A binder for this site has to solve two chemical problems at once. The target, the SbtR-like C-terminal domain of a Streptomyces transcriptional regulator, presents a helical patch of leucine, alanine and valine, bordered by arginines and acidic residues. Covering the greasy part without stranding the charges takes side chains of suitable size and polarity.

The target sequence: MSDADPGEAFHRYVLELFDALARDRLLTERLADAASPAAASVLETLADAMESARAAGELREDATQQDLRVLLCGVALQLGRFGERDPATWRRYGEMVLAAFRR

The starting design, a 92-residue helical minibinder: DLLERLEEIRREYFEKVEEMFEEIREEGGDEEDEEVQELEEKFNELKDDQLILFVAAISGEPDEEVEEFIDELAEEMEELAEEVEEELEELE

Co-folded model of the target and the binder:
């Protein structure tokens, strides 16, 4: 039995990830490491959730996995460089990433 | 809650091990020590495991399987913490 709303699930995954990144510098560093197999696996899991939401008509039809990678990793990398630790700021940017995928 | 368990492991083990490595680097300075390098590589592997388990926990994978891997993570981190503490004590 899958989640009742794939779009809601995708949104929750992204926001929960950003909340965790705000609290844990070590997680942010591992996610930002382009050579990390763990980072690739995490992005694949999120991309699968994105594809389910798109197939259900909950996201823009032209969204791609590369869009997700560029927006999500780009935002996380830059916030990490700034030393940003405010959870509200991380959540705000997580919501902006999600808005980019909205129909 | 699996996310609470992961947060406890992060605070109890991951933060403490990182602090110990910082002390080792400050006191030793020079790192041609093969044992310390192997411990750092293990730490990086466990940090990767933490990230994977975090995403598995939020994605709704079966709780029993994820809980088992989280228990393994805690055991491996406890062993690593003991080994790193021994290296730090040798530097005194």
């Amino acid at each position: 039995m899958s989640d009742a709303d794939p779009g809601e699930a995708f949104h929750r995954y992204v926001l929960e990830l950003f909340d965790a990144l705000a609290r844990d510098r070590l997680l942010t560093e591992r996610l930002a490491d382009a050579a990390s197999p763990a980072a690739a696996s995490v992005l694949e899991t999120l991309a699968d959730a994105m594809e389910s939401a798109r197939a259900a008509g909950e996201l823009r039809e032209d969204a791609t996995q590369q869009d997700l990678r560029v927006l999500l990793c780009g935002v996380a990398l830059q916030l990490g460089r700034f030393g940003e630790r405010d959870p509200a700021t991380w959540r705000r940017y997580g919501e902006m990433v999600l808005a980019a995928f909205r129909r | 809650d699996l996310l609470e368990r992961l947060e406890e492991i992060r605070r109890e083990y991951f933060e403490k091990v990182e602090e110990m490595f910082e002390e080792i680097r400050e006191e030793g300075g020079d790192e041609e020590d093969e044992e310390v390098q192997e411990l750092e590589e293990k730490f990086n592997e466990l940090k990767d495991d933490q990230l994977i388990l975090f995403v598995a926990a939020i994605s709704g994978e079966p709780d029993e399987e994820v809980e088992e891997f989280i228990d393994e993570l805690a055991e491996e981190m406890e062993e690593l913490a003991e080994e790193v503490e021994e290296e730090l004590e040798e530097l005194e």

Structures and outcomes here are all computed, not measured, with each change judged from a predicted complex. Every mutant is built on and compared with the baseline, the best design so far. Substitutions are always in the binder, which initially meets the target mostly through its second helix.

## Mutant 1: N44K, K47T, F54I

On that helix, Asn44 grazes the target's Arg30, Lys47 rests against Leu26 and Arg30, and Phe54 covers Glu16, Leu17 and Ala20. The mutant ranks lower and is dropped. It has no reliable predicted placement, so its contacts cannot be read. Lys44 might repel Arg30, but the three effects are inseparable.

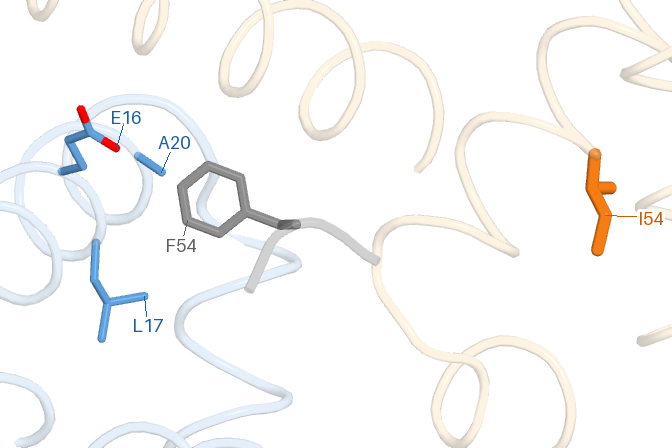
F54I, laid onto the earlier design's pose near Glu16, Leu17 and Ala20, with the old side chain gray, the new one orange and target residues blue. Each close-up shows one of several predicted models, with close polar atoms joined by dashes; the discussion ignores those that don't recur across predictions.

## Mutant 2: Q50R

Gln50, also on the second helix, hydrogen-bonds to the target's loop residue Asp24 and touches Leu27. This single substitution is predicted to bind far better and becomes the baseline. Arg50 forms a salt bridge with Asp24 while keeping the Leu27 contact. Arginine probably suits the spot because it pairs a charged tip with a stem that can lie along leucine. Nearby, binder Lys47 gains a salt bridge to Glu29, and Asp48 a hydrogen bond to Ser36.

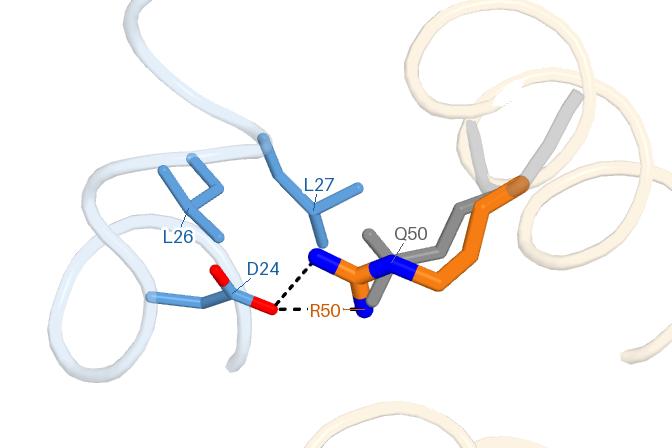
Q50R beside target Asp24, Leu26 and Leu27.

## Mutant 3: E18N, K47F

Glu18, on the first helix, touches target Leu26. Lys47 contacts Leu26 and pairs with Glu29, though it sits close to the like-charged Arg30. Together the substitutions are expected to hurt, and neither is kept. Asn18 still meets Leu26, while Phe47 trades the salt bridge for contact with Leu27. The ring may crowd its neighbors: binder Arg50 loses Leu27, and Leu51 loses Arg30 and Val42.

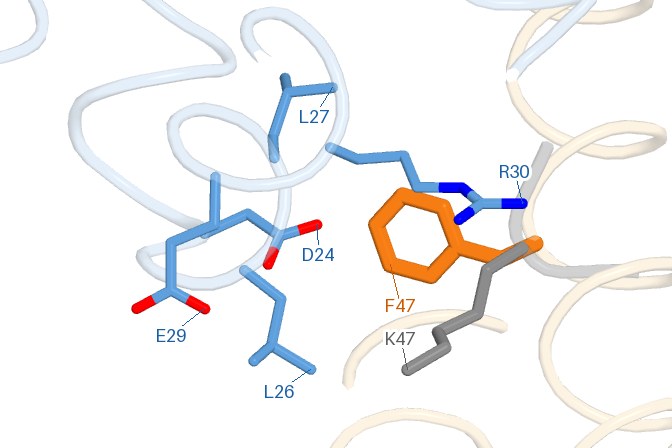
K47F among target Leu26, Leu27, Glu29 and Arg30.

## Mutant 4: D1S, F54L

Asp1, at the binder's tip, has no lasting target contact, and Phe54 lies against target Leu17 and Ala20. The pair ranks higher, so both carry forward. Ser1 stays clear of the target, and Leu54 only brushes Ala20 and Leu27. The thinner contacts do not explain the gain, but they suggest the aromatic ring is dispensable.

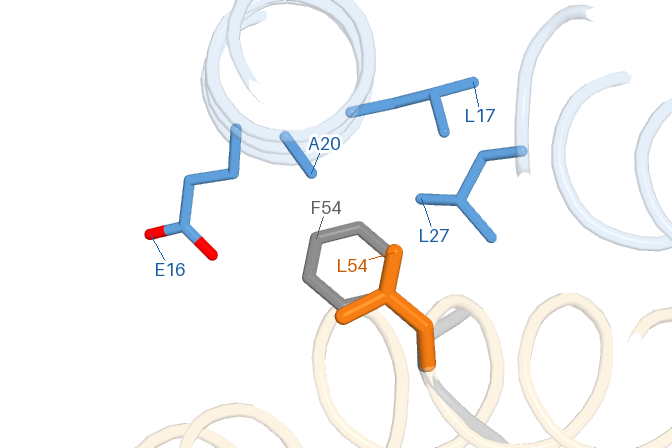
F54L near target Glu16, Leu17, Ala20 and Leu27.

## Mutant 5: E19D, S59V

Glu19 makes no regular contact from the first helix. Ser59, late in the second, touches target Tyr13 and shares a backbone hydrogen bond with it. The ranking is essentially unchanged, and the baseline stays. Asp19 remains uninvolved, while Val59 keeps both interactions and adds Thr45, apparently too small an addition to matter.

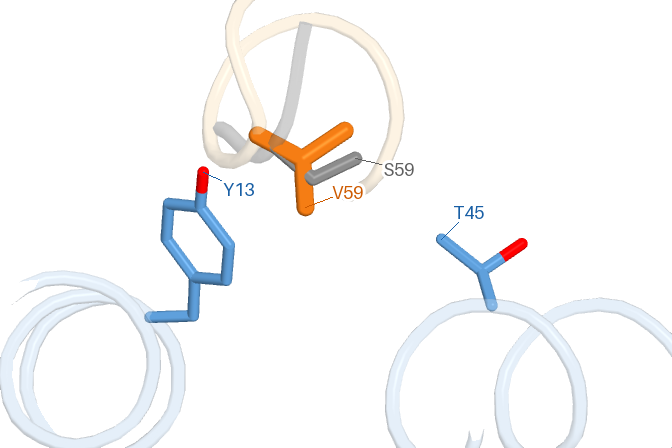
S59V with target Tyr13 and Thr45.

## Mutant 6: D48T, R50Y, V55I

Asp48 forms a salt bridge with target Arg30, hydrogen-bonds to Ser36 and touches Ala38. Arg50 pairs with Asp24, and Val55 sits against Val42 and Thr45. Predicted binding is far worse, and the mutant is discarded. Its position on the target is uncertain. Removing the charges behind both salt bridges is a plausible cause, though the larger Ile55 could contribute.

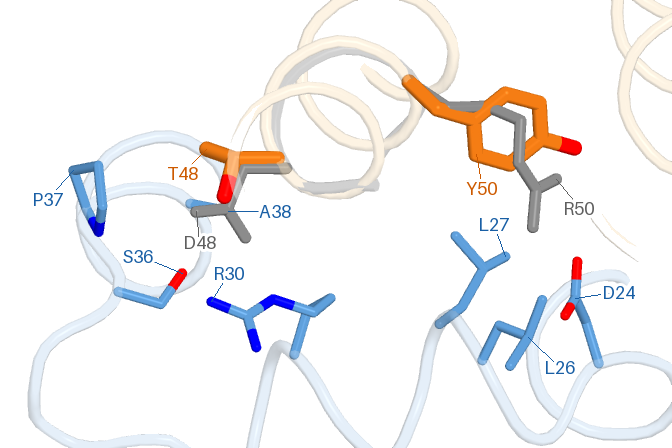
D48T and R50Y, laid onto the earlier design's pose near target Asp24, Leu27, Arg30 and Ser36.

## Mutant 7: D48E, I52E

Asp48 engages the target's Arg30, Ser36 and Ala38, and one helical turn along, Ile52 contacts Ala38 and Ser41. This mutant ranks far lower and is set aside, with no trustworthy complex to inspect. Glu48 keeps the charge but may overreach its partners, while Glu52 would press a carboxylate against alanine, where shedding water is costly.

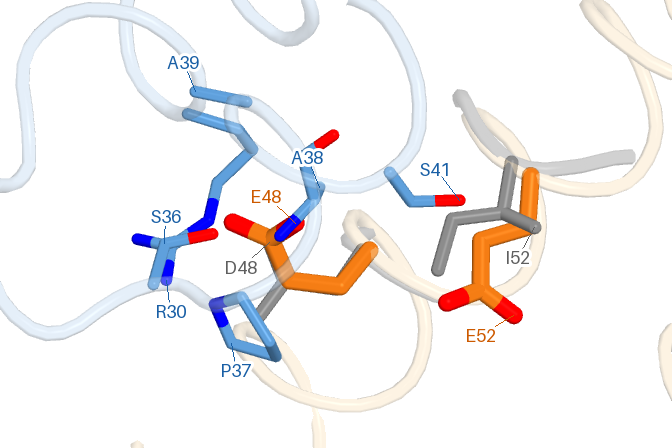
D48E and I52E, laid onto the earlier design's pose near target Arg30, Ser36, Ala38 and Ser41.

## Mutant 8: E22K, N44G, I58L

Glu22, on the first helix, pairs with target Arg25, and Asn44 touches Arg30. Ile58 rests on Tyr13, Glu16 and Leu17, with a backbone hydrogen bond to Arg12. The combination is expected to hurt badly and is not kept. No dependable binding geometry emerges. Lys22 could repel Arg25, glycine could loosen the second helix, and leucine's different branching could fit poorly.

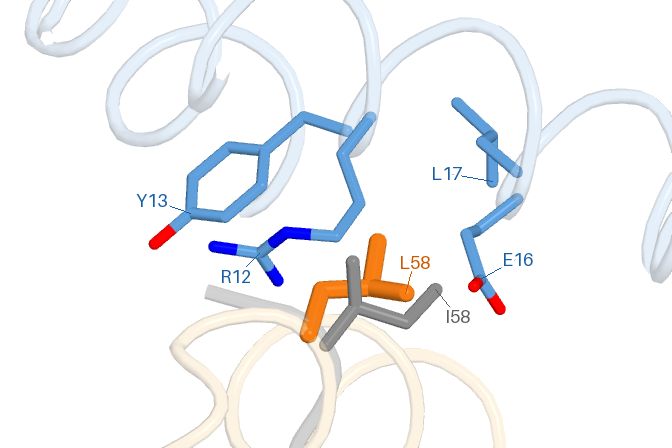
I58L near target Arg12, Tyr13, Glu16 and Leu17.

## Mutant 9: K47T, R50K, S59Y

Lys47 and Arg50 form salt bridges with target Glu29 and Asp24, respectively, and Ser59 sits against Tyr13. The result ranks far below the baseline, which stands. Thr47 loses Glu29 but still touches Leu26 and Arg30, and Lys50 retains Asp24 and Leu27. Tyr59 reaches Thr45 and Ala49 but gives up the backbone hydrogen bond with Tyr13. Its bulk may displace the helix end, or lysine may be a poorer partner for Asp24 than arginine.

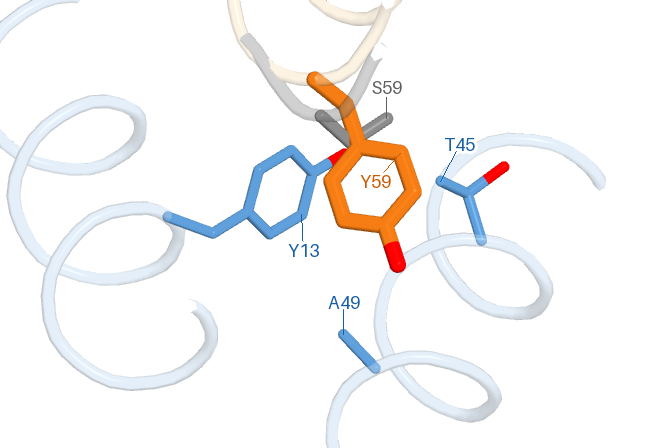
S59Y beside target Tyr13, Thr45 and Ala49.

## Mutant 10: S59V

Here Ser59, the neighbor of target Tyr13, changes alone. The substitution makes no appreciable difference to the ranking and is not adopted. Val59 again preserves the backbone hydrogen bond and adds Thr45, suggesting room for a small branched side chain but little reward for it.

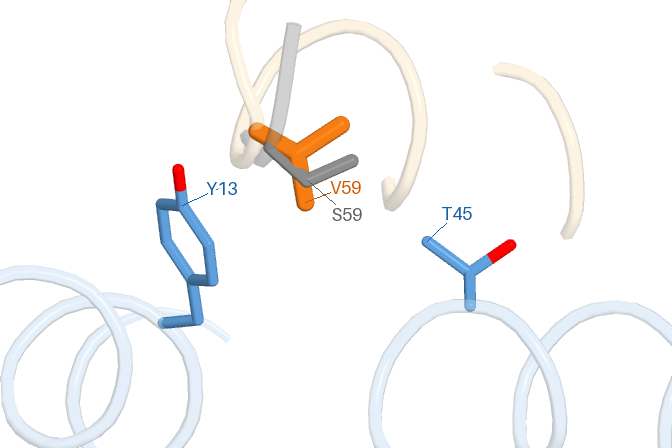
S59V on its own, with target Tyr13 and Thr45.

## Mutant 11: R50H, I58N, S59W

Arg50 pairs with target Asp24, Ile58 covers Tyr13, Glu16 and Leu17, and Ser59 adjoins Tyr13. This trio is predicted to bind far worse and goes no further. Its docking is unresolved, but each change has a possible cost: histidine is shorter and mostly neutral, asparagine puts a polar group on a largely nonpolar patch, and tryptophan needs much more space.

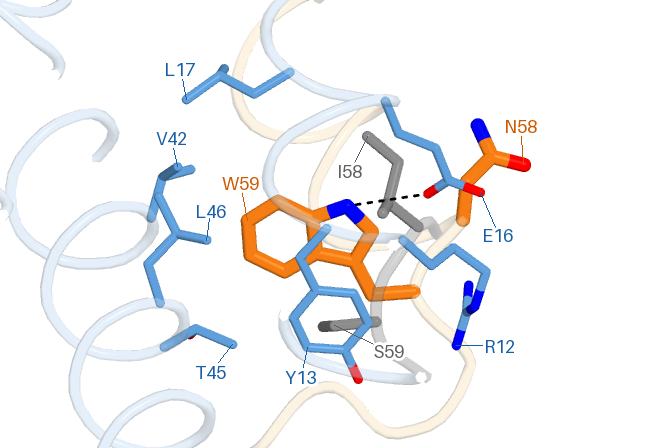
S59W and I58N near target Tyr13, Glu16, Leu17 and Thr45.

## Mutant 12: K47R, I52M, I58E

Lys47 lies by target Leu26, Glu29 and Arg30, Ile52 by Ala38 and Ser41, and Ile58 by Tyr13, Glu16 and Leu17. The ranking falls sharply, leaving the baseline in place. Without a credible complex, the cause is conjecture. Glu58 would bring negative charge up to Glu16 and withdraw nonpolar cover from Leu17, although Arg47 and Met52 may share the blame.

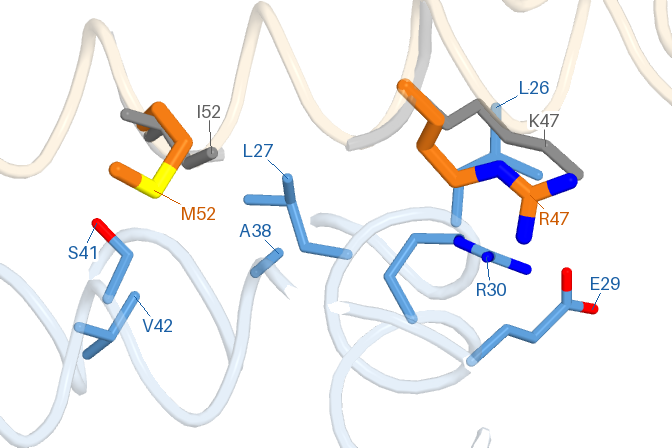
K47R and I52M, laid onto the earlier design's pose near target Glu29, Arg30, Ala38 and Ser41.

## Mutant 13: K47T, L54T, S59V

Lys47 contacts target Leu26, Glu29 and Arg30, Leu54 skims Ala20 and Leu27, and Ser59 meets Tyr13. These substitutions are expected to help, and all three enter the baseline. Thr47 keeps Leu26 and Arg30, Thr54 settles against Leu27, and Val59 adds Thr45. Binder Phe14 and Phe43 also gain contact with Leu26.

The salt bridges from binder positions 47 and 22 disappear, so neither looks essential. Removing a positive charge near Arg30 may compensate. Since S59V alone is neutral, the gain probably involves one or both threonines.

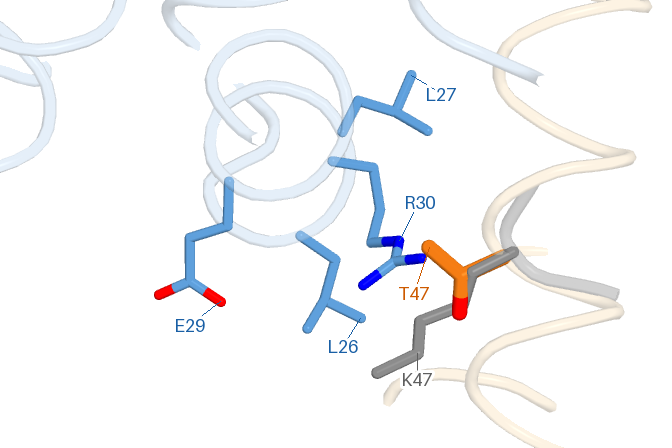
K47T among target Leu26, Leu27, Glu29 and Arg30.

## Mutant 14: E12T, E67S

Glu12, on the first helix, and Glu67, on the third, have no persistent target contacts. The mutant ranks about level with the baseline and is not retained. Neither new side chain engages the target, consistent with these positions lying outside the interface.

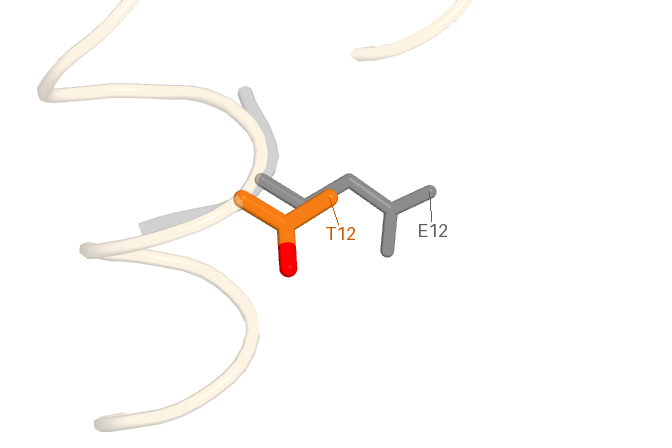
E12T, with no target residue close enough to draw.

## Mutant 15: I9L, E12T, E18D

All three positions are on the first helix. Ile9 and Glu12 stand clear of the target, while Glu18 now forms a salt bridge with its Arg25. Predicted binding improves, making this the baseline. Asp18 keeps the bridge and also touches Leu26, from which binder Phe14 eases away. Leu9 and Thr12 make no steady contact. The shorter acid may fit more snugly, but an indirect effect of the other substitutions remains possible.

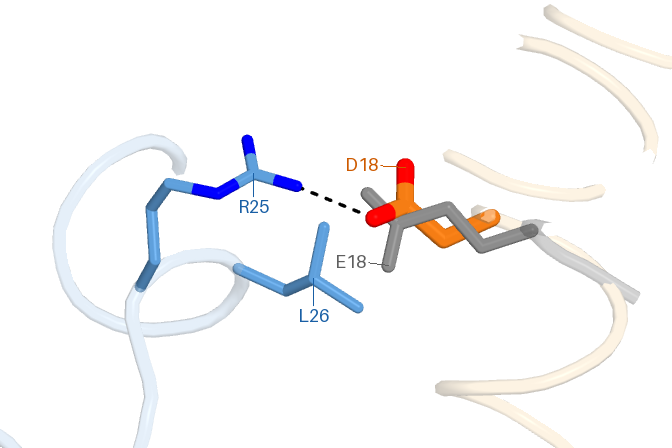
E18D beside target Arg25 and Leu26.

## Mutant 16: F14N, E19D, E26A

Phe14 only grazes the target's Leu26, and the binder's Glu19 and Glu26 have no regular partners. The set is expected to hurt and is dropped. Asn14 touches Leu26, the other two remain uninvolved, and binder Leu51 loses target Leu27. Removing a large hydrophobic side chain may disturb how the binder's helices sit together, though the contacts leave this unsettled.

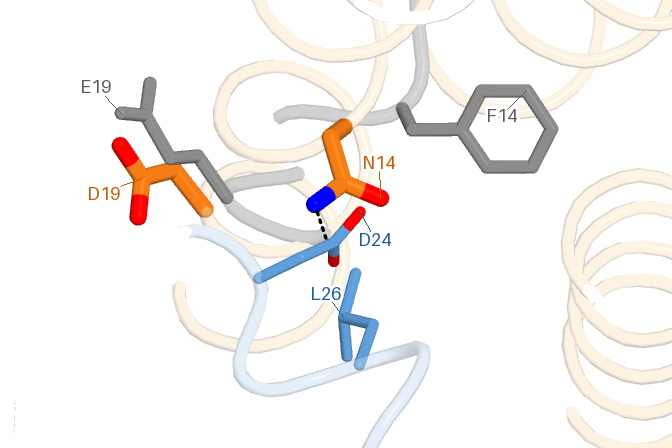
F14N and E19D near target Asp24 and Leu26.

## What the target wants

The best design overall is mutant 15: SLLERLEELRRTYFEKVDEMFEEIREEGGDEEDEEVQELEEKFNELTDDRLILTVAAIVGEPDEEVEEFIDELAEEMEELAEEVEEELEELE

It carries D1S, I9L, E12T, E18D, K47T, Q50R, F54T and S59V. It ranks far higher than the start, and its interface is predicted with confidence.

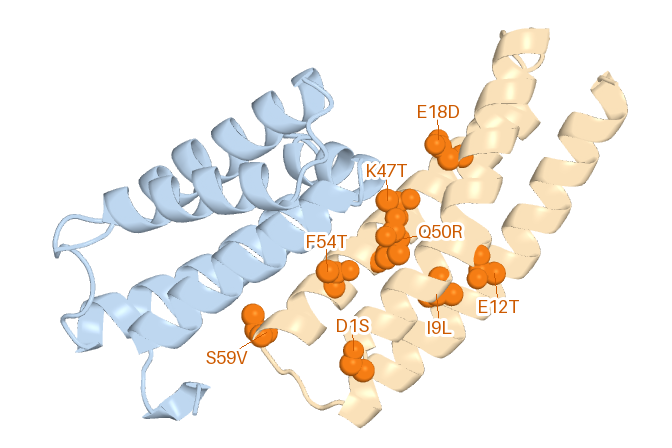
The final complex, with the target pale blue, the binder pale orange and side chains that differ from the start as orange spheres.

The predictions favor a nonpolar stripe along the binder's second helix. Leu51, never varied, sits centrally against target Leu27, Arg30, Leu31, Ala38 and Val42. Ile52 covers Ala38, Val55 meets Val42 and Thr45, and Ile58 lies on Tyr13, Glu16 and Leu17.

Around that stripe, they favor matched charges. Arginine at binder position 50, facing Asp24, has the clearest support, as the only substitution expected to help on its own. Asp48 pairs with Arg30, and Asp18 with Arg25. Compact side chains suffice elsewhere: threonine at 47 and 54, and serine or valine at 59.

The predictions argue against replacing Arg50 or Asp48, putting polar or acidic residues at 52 or 58, and adding aromatic bulk at 47 or 59. Those warnings all come from mutants with several substitutions, so each is less certain than the preference for arginine over glutamine at 50.